The target is the bacterial small ribosomal subunit protein bS6: MPKLKNKKTIKKVAKVEAQPIELRGYDAVVIVSSKVKSEKRLEVIEGIKKVIEKLGGKLNKTDEMGLRDLAYTIAGEQSGWYAGLEVVLNPLTCAKFEESLKQNKNILRHLLIKK

The starting design is an 82-residue minibinder: QNLSSEEFIDKMIEYIAKILGGKVSEKILEEYRNKVLKGFKKQPSPPAIYMIHIVDAFRQKGYVIKSEDLSYKDFEEFLKNQ

Backbone model:
């Protein structure tokens, strides 16, 4: 009876040098609730910055667009404080970043846009 | 671009509808246009402010718009091809 020796399939995992995941540039837009006092608004941005850093990214610039009318009422509010954020993130962490913004009670809306 | 605010908002809505595969009826596009335009009557706004409200309006109707589908570069190219 022939004995078949199965060579261990070497699914060789040569440690193929997978291409490193590149950090990618994004613009994030946030609308901060008008109930947040003006002296506390940058604390909201600082909290966002810390989330970005925890995800291995970086906040490069904050563009304070100011308190402005909303296009329509959101959560009973008619105005909000808008900020544009220039961020770099691993694309795989964008969903986690957006979830953190969604859970932030001081943020009415957010949008993440590729550069 | 030398677009009026109305034209800019309209083109941005068309861009978002293109991302959604063109499955948005003209009636719905007109509703979104009117909703956003009424909110930005006499004050031009940065493009980012228009886009967050336009995307929010679509999301409120249950459309799925992913961040990886949104790009200012792609929007600028969309405008060039009009």

The site centres on the target's strands, where V29, I31, L111 and I113 offer a hydrophobic surface. Around it lie target R68, R109 and K114, all positively charged, and a loop carrying target A71 and Y72. The binder covers this surface mainly with helix 3 and the following loop.

Structures and changes in binding alike are computed here, not measured. Each mutant is compared with the parent sequence, the best design so far. Residues belong to the binder unless marked as the target's.

## Mutant 1

What do P44R, S45T and I49V do?

Result: Computed binding holds steady. The shorter V49 keeps target Y82 but loses target M65 and R68. A new backbone hydrogen bond between R44 and target R68 may compensate.

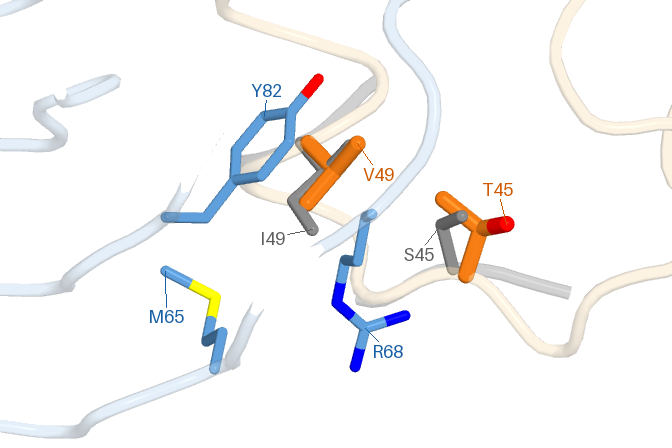
I49V and S45T by target M65, R68 and Y82, with old side chains gray, new ones orange and target residues blue. Only one of the repeated predictions is pictured each time, with dashes for its possible hydrogen bonds; the discussion ignores those that don't recur across predictions.

## Mutant 2

What follows from I49E, M51K, L70R and S71D?

Result: Predicted affinity falls sharply. No reliable bound structure emerges, probably because charges replace three hydrophobic side chains that cover target Y82, L111 and I113.

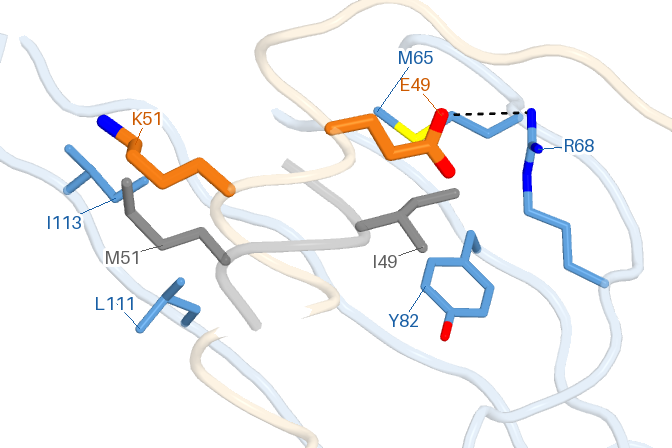
I49E and M51K by target Y82, L111 and I113.

## Mutant 3

How do A48G, I49H, I52M and Y72L fare?

Result: The predicted effect is strongly negative. Packing thins at each position: G48 only grazes target V29, while H49, M52 and L72 lose target M65, H110 and D27, respectively.

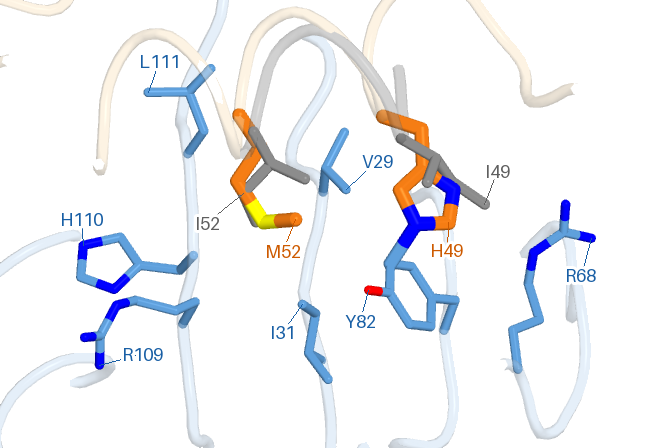
I52M and I49H by target V29, R68 and Y82.

## Mutant 4

What about G39A, I52F, R59E and Y72Q?

Result: Computed binding goes down. F52 trades target H110 for target Y82, and Q72 gives up packing against target D27 and I113. E59's new salt bridge to target R109 apparently cannot offset the losses.

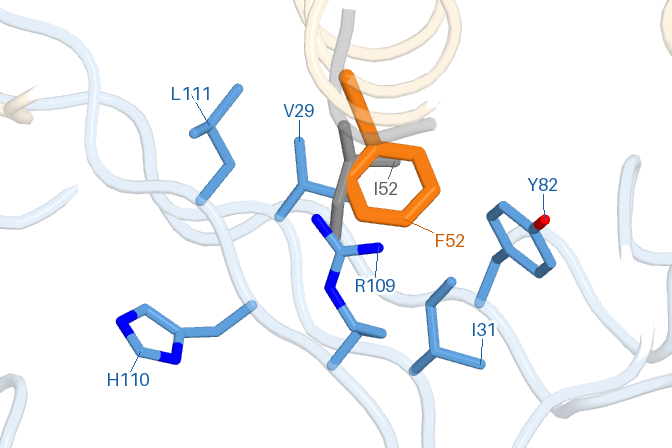
I52F by target V29, Y82 and H110.

## Mutant 5

What happens with I52Q, S67F and L70V?

Result: This is expected to be a much weaker binder. Polar Q52 loses target I31, R109 and H110, and V70 stops packing against target L111 and I113. These central losses probably outweigh F67's added contacts with target Y26 and C94.

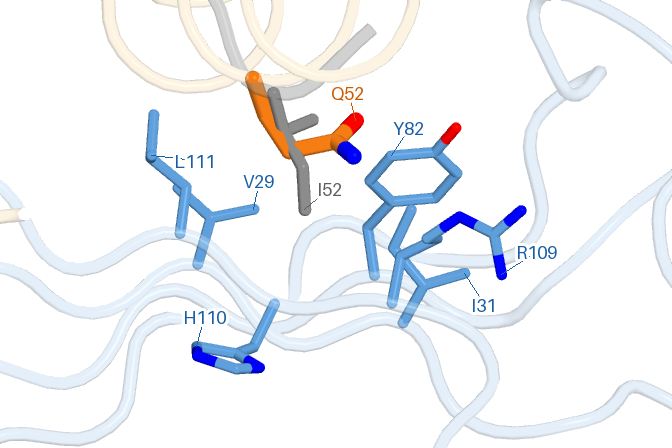
I52Q by target V29, I31 and L111.

## Mutant 6

How do P44V, P46V, A48Y and E68L compare?

Result: Predicted affinity is essentially unchanged. L68 exchanges a backbone hydrogen bond with target K114 for packing against target Y26, C94, L112 and I113. Y48 leaves target V29, so gains and losses may cancel.

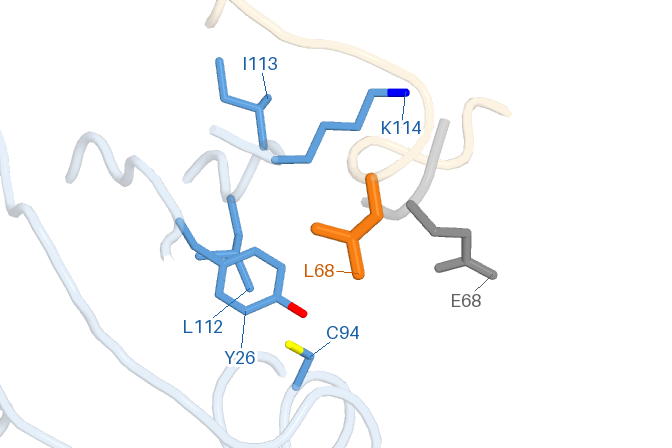
E68L by target Y26, C94 and L112.

## Mutant 7

What do K35W, G39F, L70Q and S71M do?

Result: Computed binding goes down steeply, and the binder cannot be placed with confidence. Bulky rings on helix 2 may crowd the target loop, while polar Q70 seems poorly suited to target L111 and I113.

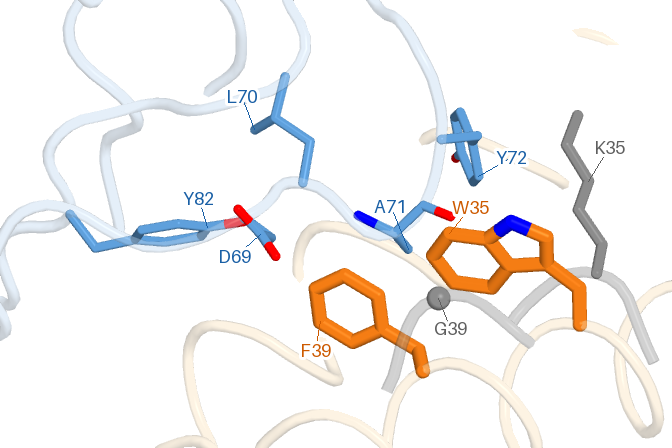
K35W and G39F, overlaid on the parent's pose, by target A71 and Y72.

## Mutant 8

What follows from K35E, S45T and I49M?

Result: Predicted affinity falls markedly. E35 largely withdraws from target Y72, and P46, A48 and L70 lose some packing. M49 keeps isoleucine's partners, so the contacts leave its role unclear.

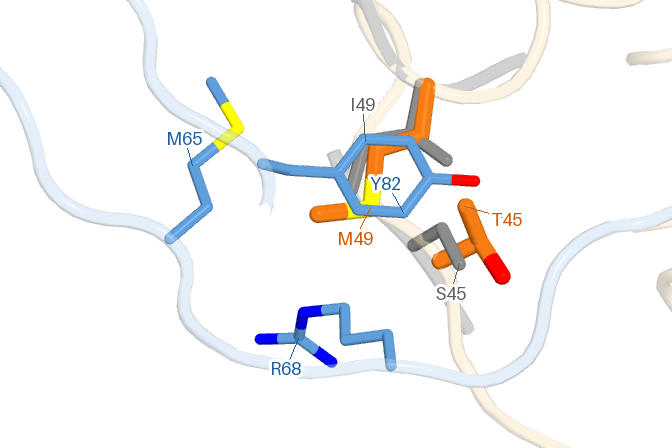
I49M and S45T by target M65, R68 and Y82.

## Mutant 9

How do V55F, A57F, S67H and S71Y fare?

Result: A far weaker binder is expected. All four larger residues keep their partners, and H67 adds target C94. M51 loses target L111, but the contacts hardly explain so large a drop.

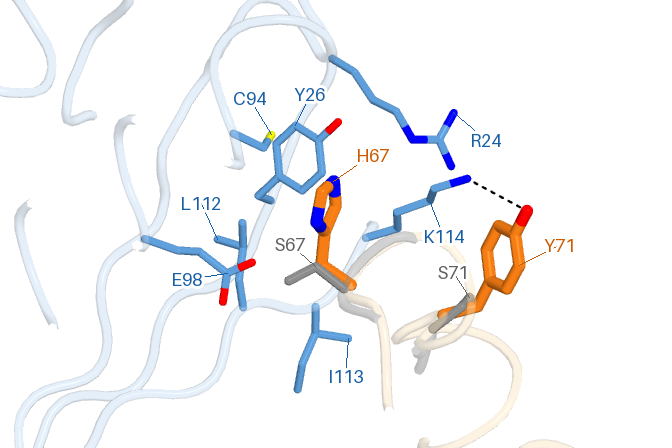
S67H and S71Y by target C94, E98 and K114.

## Mutant 10

What about F40Y, A57I, Q60P and L70I?

Result: The predicted effect is large and negative. I70 preserves leucine's contacts, but Y40 and I57 disengage from target A71 and Y72. Proline, lacking a backbone NH, may also distort helix 3.

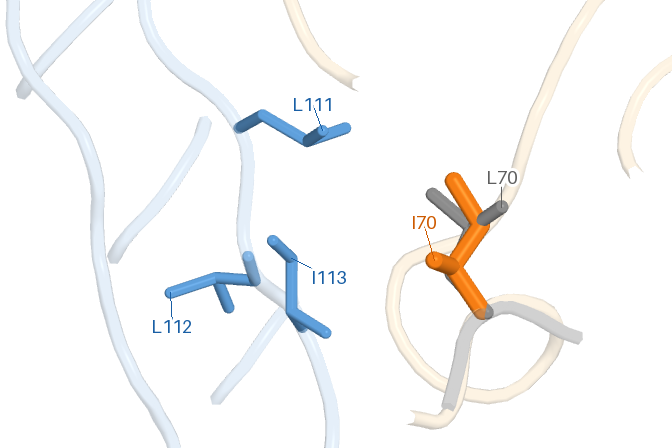
L70I by target L111, L112 and I113.

## Mutant 11

What happens with I52V, D56I and L70Y?

Result: Computed binding goes down substantially. The smaller V52 retains only target L111. I56 cannot form aspartate's salt bridge to target R109 or its hydrogen bond to target Y72, and Y70 loses backbone pairing with target K114.

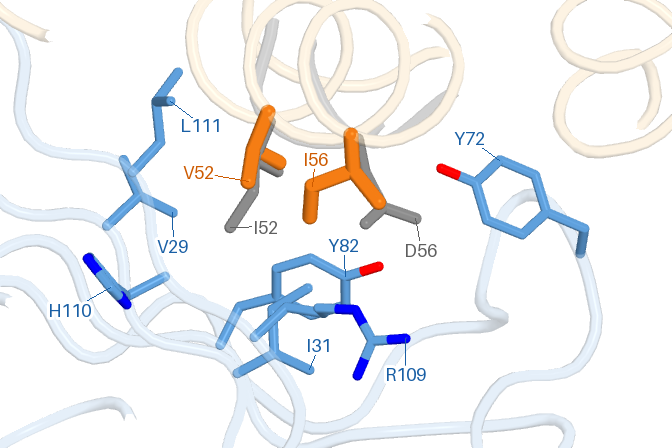
I52V and D56I by target Y72, R109 and L111.

## Mutant 12

How do S45W, S67K and L70W compare?

Result: Predicted affinity falls steeply. Backbone pairing with target K114 shifts from position 70 to K67, and M51 leaves target L111 and I113. Bulky W70 may be rearranging this region.

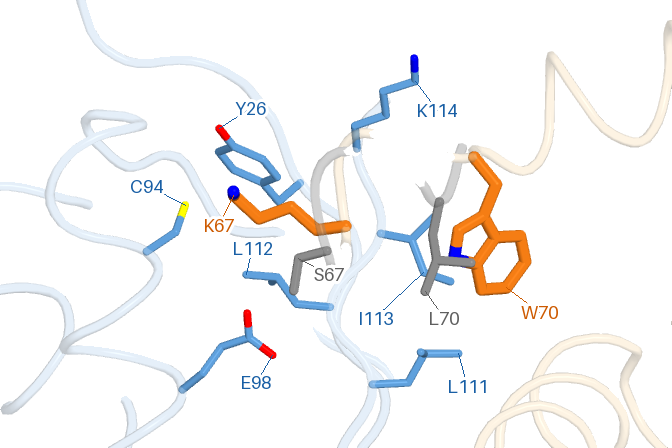
S67K and L70W by target L111, I113 and K114.

## Mutant 13

What do Q43E, S45A and A57L do?

Result: Computed binding goes up. L57 packs against target Y72, where alanine offers a backbone hydrogen bond, and E43 brings negative charge near target R68. Either could outweigh the contacts lost by K35 and S67. All three mutations enter the parent sequence.

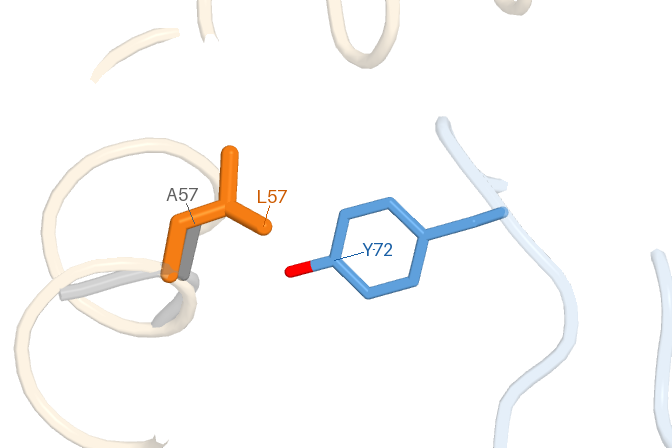
A57L by target Y72.

## Mutant 14

What follows from Y32I, K38E, I52L and Y72S?

Result: Predicted affinity rises. L52 keeps isoleucine's partners except target R109, and S72 swaps packing for backbone pairing with target K114. K35 and H53 gain contacts with target Y72, suggesting a closer fit to that loop. Positions 32 and 38 stay off the interface. No single cause is isolated, and all four mutations carry forward.

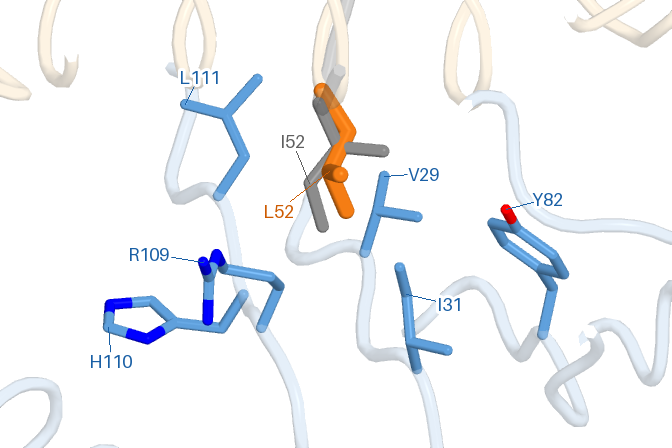
I52L by target V29, I31 and L111.

## Mutant 15

How do E43S, L52H, L57K and Q60M fare?

Result: The predicted effect is strongly negative. S43 removes the salt bridge that E43 now makes with target R68, and K57 shifts from target Y72 to target A71. H52 keeps leucine's partners, but its polar ring probably suits the hydrophobic surface poorly.

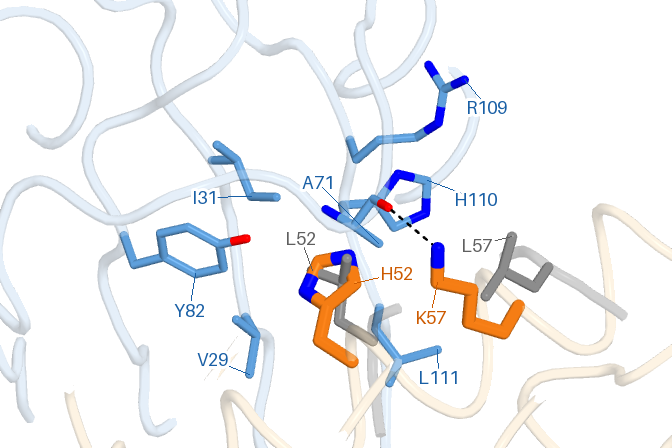
L52H and L57K by target V29, I31 and A71.

## Mutant 16

What about E43Q, P46K, L57I and E68L?

Result: Computed binding stays level, so the parent sequence stands. The salt bridge to target R68 disappears, but K46 forms another with target D63, possibly an even trade. I57 still rests against target Y72.

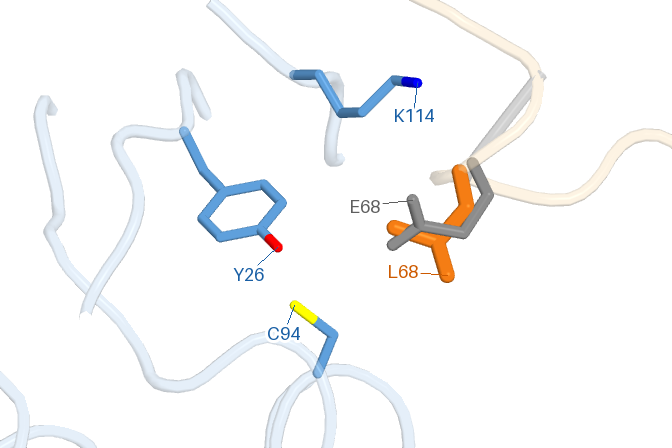
E68L by target Y26, C94 and K114.

## Mutant 17

What happens with E31S, E43I, L57D and S72Y?

Result: A weaker binder is expected. I43 cannot pair with the charge on target R68, and D57 merely brushes target Y72. The binder's restored Y72 regains target D27 and I113 but loses backbone pairing with target K114.

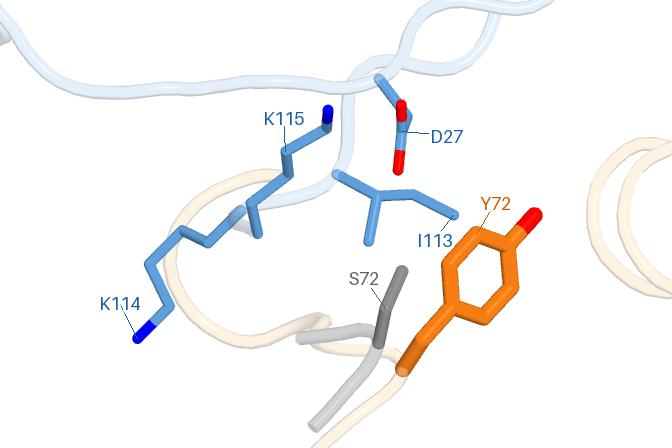
S72Y by target D27, I113 and K114.

## Mutant 18

How do F40Y, A48K, D56Y and L57K compare?

Result: Predicted affinity falls sharply. Y56 hydrogen-bonds to the backbone of target H110 but forfeits aspartate's polar bonds to target R109 and Y72. Y40 and H53 both lose target A71, suggesting a loosened hold on that loop.

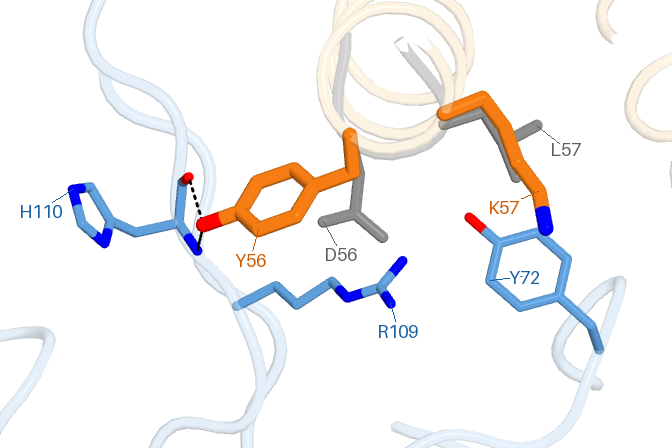
D56Y and L57K by target Y72, R109 and H110.

## What the target wants

The best design comes from mutant 14: QNLSSEEFIDKMIEYIAKILGGKVSEKILEEIRNKVLEGFKKEPAPPAIYMLHIVDLFRQKGYVIKSEDLSSKDFEEFLKNQ

It carries Y32I, K38E, Q43E, S45A, I52L, A57L and Y72S. Its predicted binding is far stronger than the starting design's, and its interface is modelled with confidence.

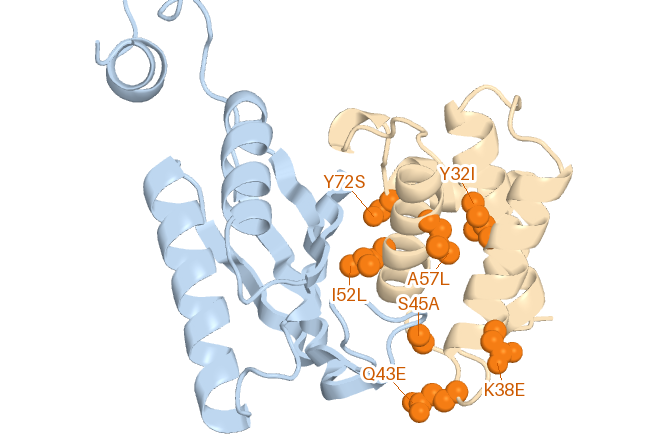
The final complex, with the target pale blue, the binder pale orange and changed side chains as orange spheres.

Because mutations come in groups, preferences at single positions are inferences. The predictions favor medium-sized hydrophobic side chains over the target's strands: leucine or isoleucine at 52, supported by I49, M51, V55 and L70. Valine is tolerated at 49, whereas every mutant replacing L70 fares much worse.

Around this centre, they favor H53 and an aliphatic residue at 57 against target Y72, F40 against target A71, and aspartate at 56 linking target R109 and Y72. Positions 70 and 72 pair with the backbone of target K114, with serine sufficient at 72. E43 complements target R68, although loop positions 43–46 and 68 tolerate some variety.

The predictions argue against polar or charged residues over the hydrophobic surface, shrinking or enlarging 52 or 70, placing a charge at 57, and giving up D56.